# Editing an antibody against Cas2

An arginine near the end of a helix marks this site on Cas2, a CRISPR-associated endoribonuclease from Clostridia incertae sedis. Around it lie charged helical surfaces and short loops. The binder was an antibody Fv.

Target sequence: MLLVVTYDVNTADPGGAQRLRQVAKLCERYGARVQNSVFEVMVDAAQLTVLKSELQRTMDPEKDSIRFYRLGNHYQNKIDTLGRSAKVEAGQPLIL

Starting design: VH: QVQLQESGPGLVAPSQSLSITCTVSGFSLTSYGINWVRQPPGKGLEWLGMIVLENIILYNSALKSRLSISKDNSKSQVFLKMNSLHTDDTARYYCARGTGRSLDYWGQGTTVTVSS VL: DIVLTQSPASLSASVGETVTITCRASGNLDDVLAWYQQKQGKSPQLLVYYADNLDDGVPSRFSGSGSGTQYSLKINSLQPDDFGSYYCQHADSGTVTFGGGTKLEIK

Computed backbone of the complex, before any changes:
Amino acid sequence: MLLVVTYDVNTADPGGAQRLRQVAKLCERYGARVQNSVFEVMVDAAQLTVLKSELQRTMDPEKDSIRFYRLGNHYQNKIDTLGRSAKVEAGQPLIL
Amino acid sequence: QVQLQESGPGLVAPSQSLSITCTVSGFSLTSYGINWVRQPPGKGLEWLGMIVLENIILYNSALKSRLSISKDNSKSQVFLKMNSLHTDDTARYYCARGTGRSLDYWGQGTTVTVSS
Amino acid sequence: DIVLTQSPASLSASVGETVTITCRASGNLDDVLAWYQQKQGKSPQLLVYYADNLDDGVPSRFSGSGSGTQYSLKINSLQPDDFGSYYCQHADSGTVTFGGGTKLEIK
Repeated sequence: MLLVVTYDVNTADPGGAQRLRQVAKLCERYGARVQNSVFEVMVDAAQLTVLKSELQRTMDPEKDSIRFYRLGNHYQNKIDTLGRSAKVEAGQPLIL
Repeated sequence: QVQLQESGPGLVAPSQSLSITCTVSGFSLTSYGINWVRQPPGKGLEWLGMIVLENIILYNSALKSRLSISKDNSKSQVFLKMNSLHTDDTARYYCARGTGRSLDYWGQGTTVTVSS
Repeated sequence: DIVLTQSPASLSASVGETVTITCRASGNLDDVLAWYQQKQGKSPQLLVYYADNLDDGVPSRFSGSGSGTQYSLKINSLQPDDFGSYYCQHADSGTVTFGGGTKLEIK
């Protein structure tokens, strides 16, 4: 199942850039960073539970927010893009 | 006003069980994890475990067989149980709120003495 | 498993001095390191998170630094209120680990 994970963080706040870097590392275990604070991850239900717990330990719930959008298994026609190509921060995991 | 407060038995006999309640206010247990930390008299800090989300519980591997952590979100309470107590378990027990891979608010701690 | 080694274990200093406490890790922490102050008879209090960010209300004479496996807490112009114990801490996916502590005493 493909999810889009979005992370709202102010990197000018104390610790914000470090929190974003750690959130990116966690999401990149299961997918790719497609924009600065947007990730596409492929997970099952158990992996999603683990990912959510790791994200909660990393974020600041009073300053940050995370959204999970479930696109399911038939997701290729649910994503349209404009502009420059998606940004990949680390070695490219295969997005299936 | 974020606050955490531990409540425990004070004195417990060896081989029995310890139960401590952490009562929190000023934040939701659905938004933050709670960690348990102990400190033997005159010694350093030892992490015991944490509870995050509804059912994700992590334990110090050396103590895992004796520990149980649970919570009740509606009562704003987190519970620590430790079985098969030894005199070495004498310590001040803290609960602390987790954020940013750190522990930003601590309770005042409750002292537990394991003695006959 | 990550091991944190603090040095020195104890330190005597005078008001107005500058001191540095170190925390060395057995593996890369990727800046996930916190510092705590514990005054005698009190609970620990967070000073620094993510290696170099001061927690709200912490005086600017405290500073954290370091990267990788080696981190430091520096206290400029020691005040009487700064005496106590200091701990470093790391958290990974499975555990939270504390350093052994550094006791800072008045000379």

All structures here were predicted, and each effect reflects a computed assessment of the interface, not a measurement. Numbering runs sequentially along each chain. Binder residues are labelled heavy or light, and all others belong to the target.

At the start, heavy Met50, Val52 and Arg101 lay against that arginine, Arg57, while the light chain reached across to Gln18, Arg19 and Arg21. Each round edited the best design so far and was compared with it.

## Round 1

For the binder carrying heavy S31G, predicted association was on par with the starting design, which was kept. Heavy Ser31 hydrogen-bonded to Gln56 through its backbone, and glycine did the same, suggesting that the side chain contributed little.

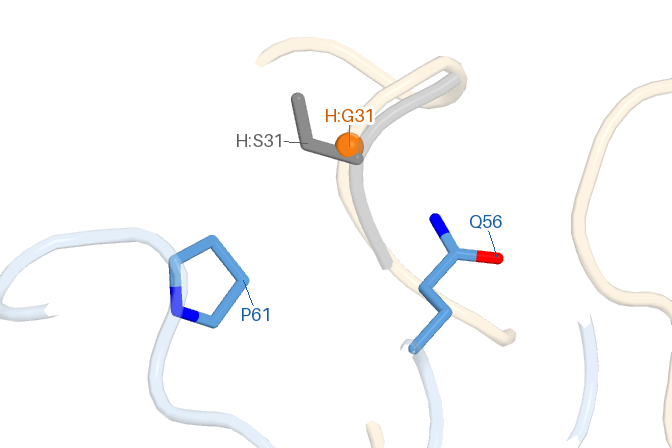
Heavy S31G near Gln56 and Pro61, with the old side chain gray, the new one orange and target residues blue. Here and below, any dashes link polar atoms that lie close in one sampled model; some don't hold up in repeat predictions, and the text doesn't count them.

## Round 2

With heavy I56T + light D30F + light Y49V + light D92E, modelled association deteriorated. Light Phe30 could not replace aspartate's salt bridges to Arg21 and Lys25. The smaller heavy Thr56 only grazed Thr49 and Ser53, and light Val49 lost tyrosine's bond to the Pro14 backbone. Light Glu92 kept its backbone bond to Arg57. Any of the losses could have mattered.

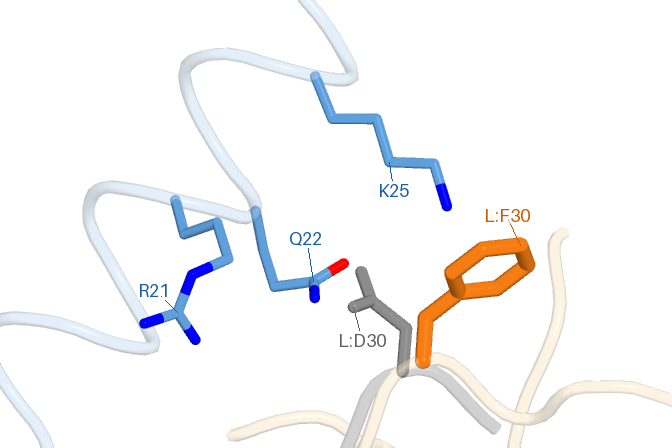
Light D30F beside Arg21, Gln22 and Lys25.

## Round 3

Against the best design so far, the light Y49W + V96I variant lost heavily on predicted affinity. Lacking tyrosine's hydroxyl, light Trp49 gave up the bond to Pro14 and merely brushed Arg19. Light position 96 stayed marginal to Arg57, while heavy Arg101 lost its bond to the Glu54 backbone. Either larger side chain may have disturbed the fit.

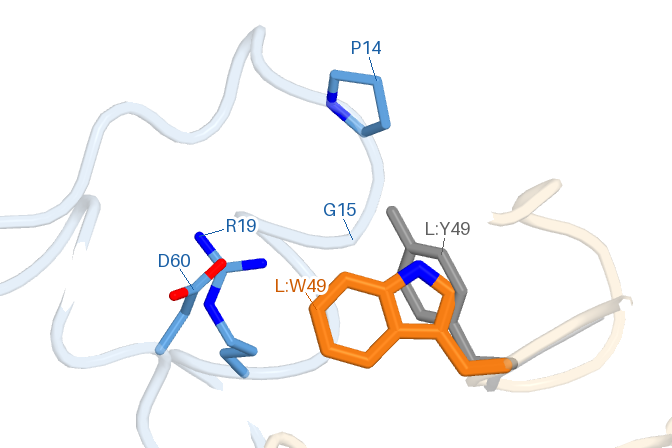
Light Y49W among Pro14, Gly15, Arg19 and Asp60.

## Round 4

The heavy T99A + light D30N + light N53T + light D92W change seemed to do little to predicted binding and was not kept. Light Asn30 traded salt bridges for hydrogen bonds to Gln22 and Lys25, and light Thr53 rested on Pro14 and Gly15. Heavy Ala99 lost the bond to Met59, and light Trp92 the bond to Arg57. Gains and losses may have cancelled.

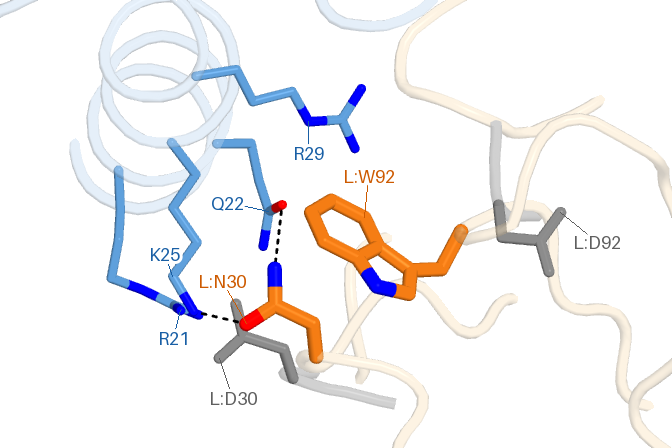
Light D30N + D92W near Arg21, Gln22, Lys25 and Arg29.

## Round 5

Bearing light N53T alone, the binder was predicted to bind more strongly, and the edit was carried forward. Asparagine had hydrogen-bonded to the Gly15 backbone, whereas the branched threonine packed against that residue. Light Tyr49 switched from Pro14 to Arg19, light Asp31 bonded to Gln18, and light Asp56 paired with Lys63. The benefit may have come from this wider resettling.

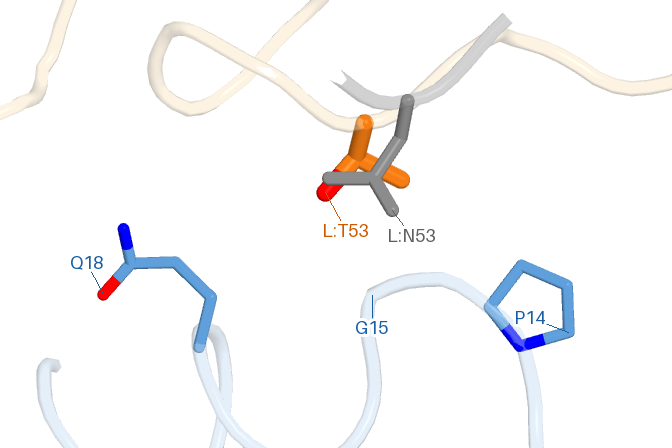
Light N53T beside Pro14, Gly15 and Gln18.

## Round 6

For the binder carrying heavy S31D + R101E, predicted association was strongly disfavored, and the model could not place it reliably. Heavy Arg101 had formed a salt bridge with Glu54 and hydrogen bonds to Glu54, Arg57 and Thr58. Glutamate would face Glu54 with a like charge, making it the likelier culprit, though it was not tested alone.

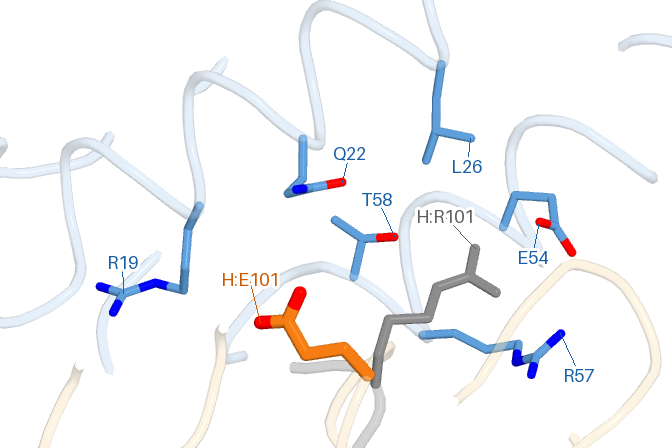
Heavy R101E laid onto the earlier design's pose, near Glu54, Arg57 and Thr58.

## Round 7

With heavy L53N + L58W + G100W + R101K, computed association deteriorated. Heavy Lys101 retained the Glu54 salt bridge but lost the bonds to Thr58 and the Glu54 backbone, hinting that charge alone cannot replace arginine's branched tip. Heavy Trp100 leaned on Arg19 and Asp60 but lost the Met59 backbone bond. Heavy Asn53 gave up leucine's packing on Lys52 and Ser53, and heavy Trp58 found no lasting partner.

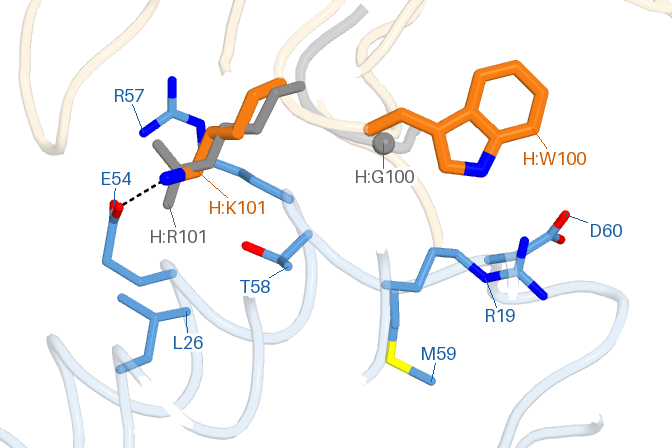
Heavy R101K + G100W around Arg19, Glu54, Arg57, Thr58 and Asp60.

## Round 8

The heavy G100D variant tied on predicted affinity and was set aside. Aspartate gained a salt bridge to Arg19, but sat near the like-charged Asp60 and lost glycine's backbone bond to Met59. Between oppositely charged target residues, attraction and repulsion may have offset each other.

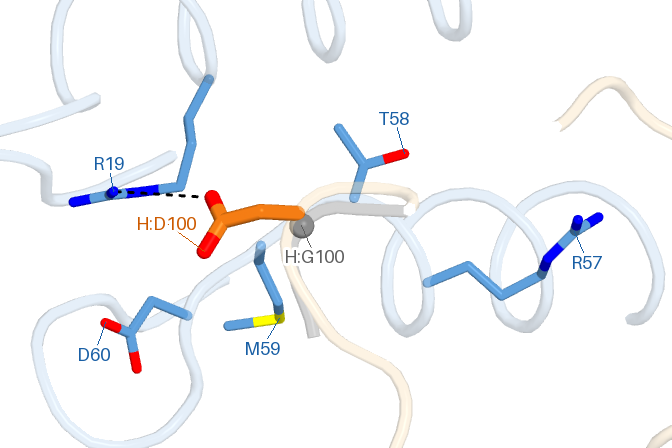
Heavy G100D near Arg19, Arg57, Met59 and Asp60.

## Round 9

The light D92W + S93T change seemed to hurt predicted binding. Both original residues had backbone bonds to Arg57, and both bonds disappeared. Light Trp92 instead lay against Lys25 and Leu26, while light Thr93 scarcely reached Arg29. The new packing apparently did not repay the loss.

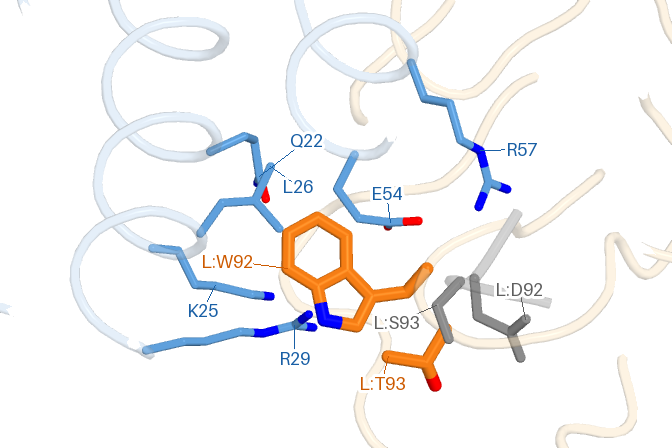
Light D92W + S93T near Lys25, Leu26, Arg29 and Arg57.

## Round 10

Bearing heavy Y32K + light S93K, the binder was predicted to bind far less strongly. Heavy Lys32 still touched Pro61 and added Glu62, and light Lys93 kept the backbone bond to Arg57, so the contacts did not explain the drop. Losing a ring against proline, or adding positive charge near Arg29 and Arg57, might have contributed.

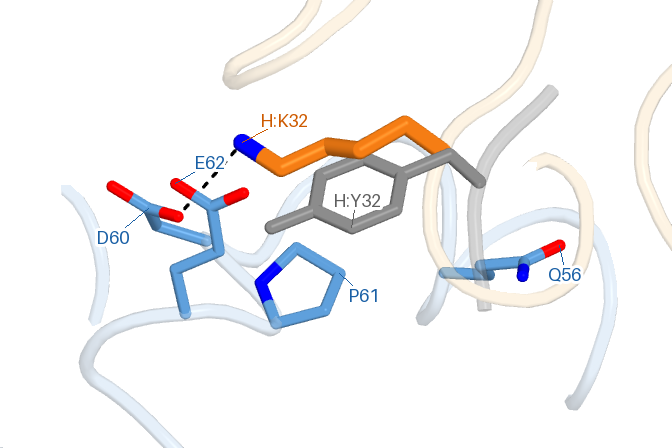
Heavy Y32K beside Asp60, Pro61 and Glu62.

## Round 11

For the binder carrying heavy G98D, predicted association was level with the best design so far, which stood. Glycine had no lasting target contact, and aspartate only skimmed Arg57. Their charges were complementary, but no salt bridge formed in this model.

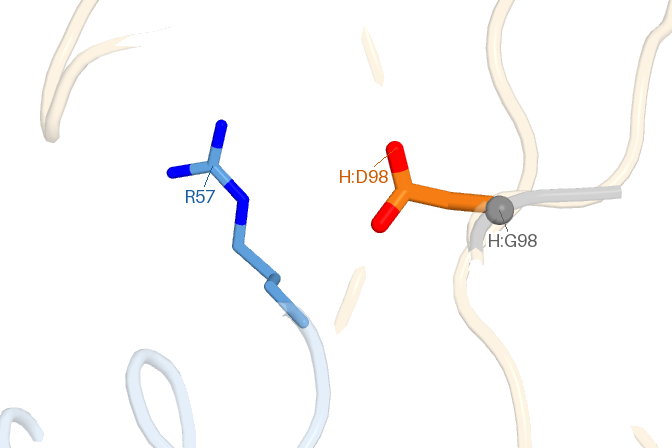
Heavy G98D near Arg57.

## Round 12

With heavy S31D + heavy Y32F + light Y50F + light S93D, modelled association held steady, and the edits were dropped. Heavy Asp31 kept the Gln56 bond, and heavy Phe32 still covered Pro61. Light Phe50 stayed on Gln18 and Arg19 but lost the bond to Thr58. Light Asp93 paired with Arg29 at the price of nearing Glu54. In this combination, the rings apparently sufficed without their hydroxyls.

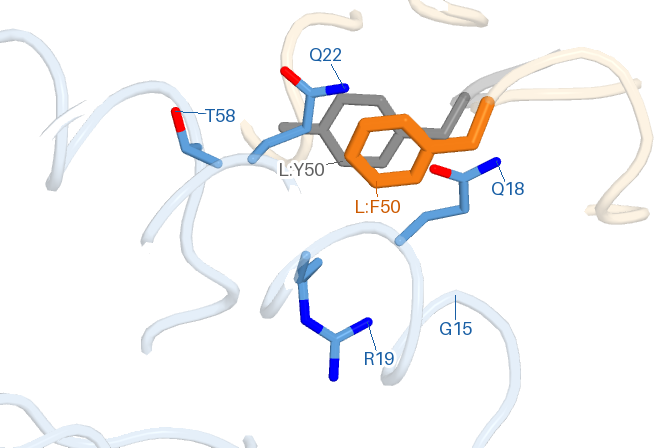
Light Y50F among Gln18, Arg19, Gln22 and Thr58.

## Round 13

The heavy G98D + G100T variant won on predicted affinity and became the best design so far. Heavy Thr100 preserved glycine's backbone bonds to Arg57 and Met59 and added packing on Asp60, without bringing a charge. Heavy Asp98 again only skimmed Arg57. Since G98D alone had tied, threonine probably supplied the gain, though the two may have cooperated.

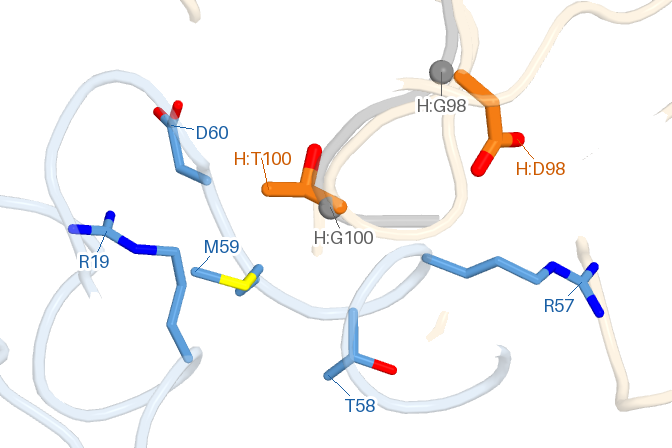
Heavy G100T + G98D near Arg57, Met59 and Asp60.

## Round 14

The heavy D98G + T99S change seemed to leave predicted binding as it was and was not adopted. Heavy Gly98 lost the faint Arg57 contact, and heavy Ser99 lost threonine's bond to the Met59 backbone. New bonds from heavy Tyr32 to Glu62 and heavy Leu53 to Gln56 may have compensated.

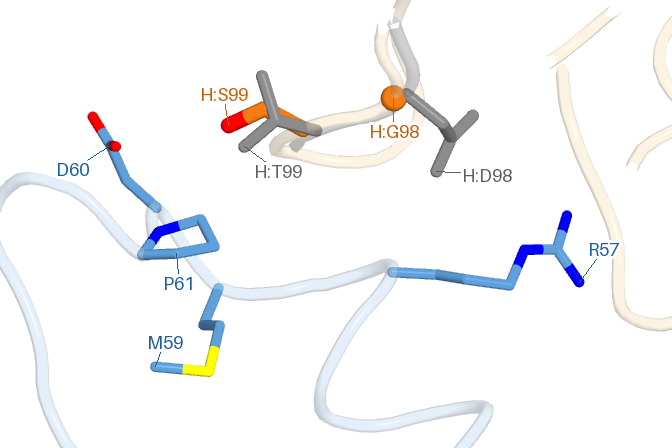
Heavy T99S + D98G near Arg57, Met59, Asp60 and Pro61.

## Round 15

Bearing heavy T30S + heavy R101S + light Y50R + light V96N, the binder was predicted to bind far more weakly, with no dependable placement. Heavy Ser101 would be too short to reproduce arginine's bonds, and light Arg50 would put positive charge where a ring had lain against Arg19. These two were the likelier causes, since heavy Thr30 and light Val96 had made only slight contact.

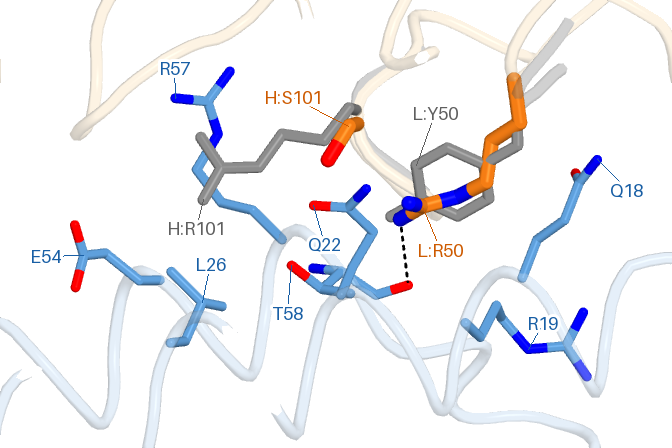
Light Y50R + heavy R101S with Gln18, Arg19, Glu54, Arg57 and Thr58.

## Round 16

For the binder carrying heavy S31G + heavy V52S + heavy N55D + light L29V, predicted association was favored, and all four edits were carried forward. Heavy Ser52 replaced valine's packing with a hydrogen bond to Ser53. Heavy Gly31 lost its bond to Gln56, but heavy Gly33 gained one, and heavy Glu54 and Ile56 settled against Lys52 and Val50. Heavy Asp55 and light Val29 had no stable target contact. Smaller side chains may have let the loops reseat, but the credit could not be divided.

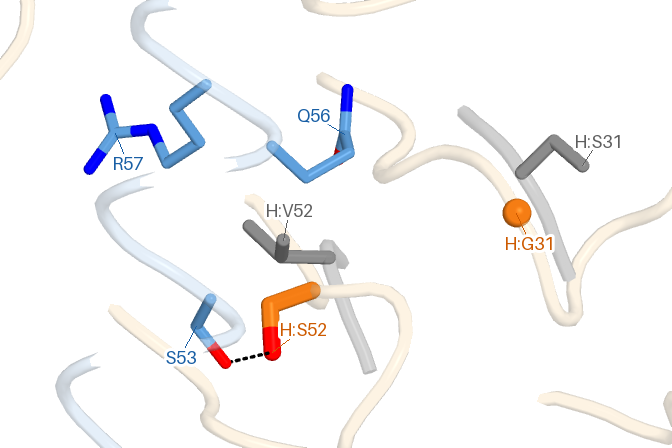
Heavy V52S + S31G beside Ser53, Gln56 and Arg57.

## Round 17

With light Y50P, computed association deteriorated sharply. Tyrosine had spanned Gln18, Arg19 and Gln22 and bonded to the Thr58 backbone, whereas proline reached only Gly15. Given the tolerance of phenylalanine in round 12, losing the aromatic surface probably mattered more than losing the hydroxyl. Proline may also have strained the loop.

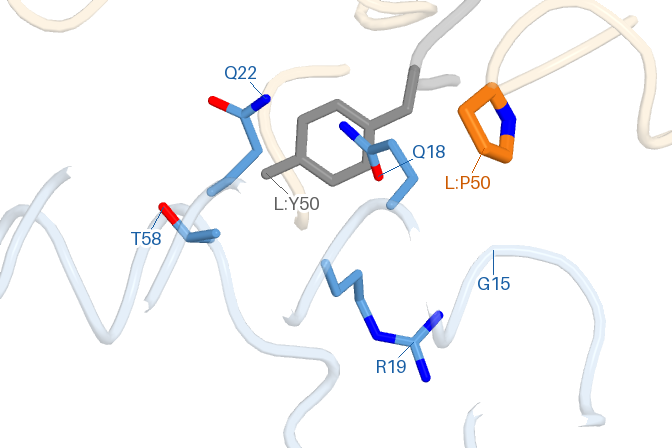
Light Y50P among Gly15, Gln18, Arg19, Gln22 and Thr58.

## Round 18

The heavy G31S + S52V + L53G + T100P variant lost on predicted affinity. Heavy Pro100, which has no backbone NH, touched Arg19, Met59 and Asp60 but lost the backbone bonds to Arg57 and Met59. Heavy Gly53 gave up leucine's packing, and heavy Val52 the bond to Ser53. Renewed backbone bonds to Gln56, including heavy Ser31's, apparently could not compensate.

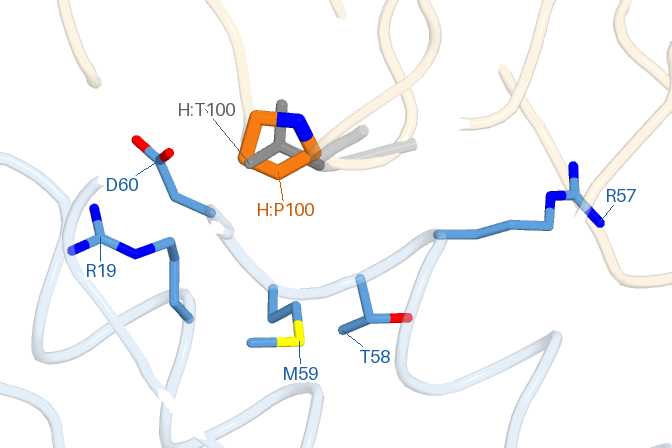
Heavy T100P near Arg19, Arg57, Met59 and Asp60.

## What the target wants

The best design overall came from round 16 and was predicted to bind far better than the start. It carried heavy S31G + V52S + N55D + G98D + G100T and light L29V + N53T. In its confidently modelled complex, heavy Asp98 did form a salt bridge with Arg57.

Final design: VH: QVQLQESGPGLVAPSQSLSITCTVSGFSLTGYGINWVRQPPGKGLEWLGMISLEDIILYNSALKSRLSISKDNSKSQVFLKMNSLHTDDTARYYCARDTTRSLDYWGQGTTVTVSS VL: DIVLTQSPASLSASVGETVTITCRASGNVDDVLAWYQQKQGKSPQLLVYYADTLDDGVPSRFSGSGSGTQYSLKINSLQPDDFGSYYCQHADSGTVTFGGGTKLEIK

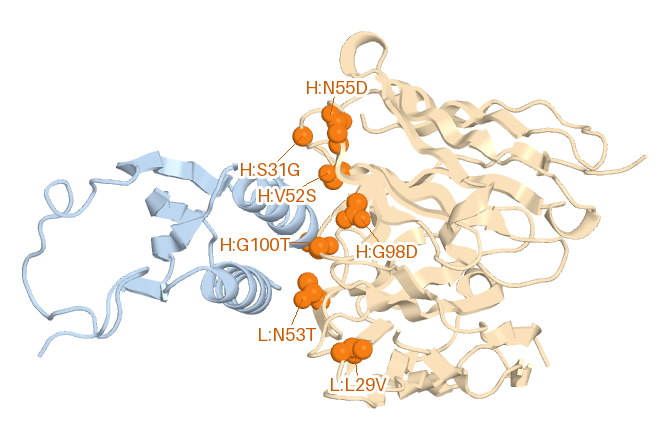
The final complex, with the target pale blue, the binder pale orange and side chains that differ from the start as orange spheres.

The predictions favor a heavy CDR3 that pairs its backbone with Arg57 and Met59. Heavy position 101 appears to need arginine to engage Glu54 and Thr58, although it was never changed alone. Heavy position 100 suits a small, neutral threonine that adds packing while preserving the backbone bonds.

Around that core, they favor an aromatic ring at light position 50, tyrosine at light 49 beside Arg19, and threonine at light 53 against Gly15. With less certainty, they support a ring at heavy 32 over Pro61, serine and leucine at heavy 52 and 53 along the target's helix, and acidic or polar residues at light 30 facing Arg21 and Lys25.

They disfavor proline at light 50 or heavy 100, positive charge at light 50 or 93, and bulky replacements that gain packing at the expense of backbone bonds, though most of these warnings rest on combined edits.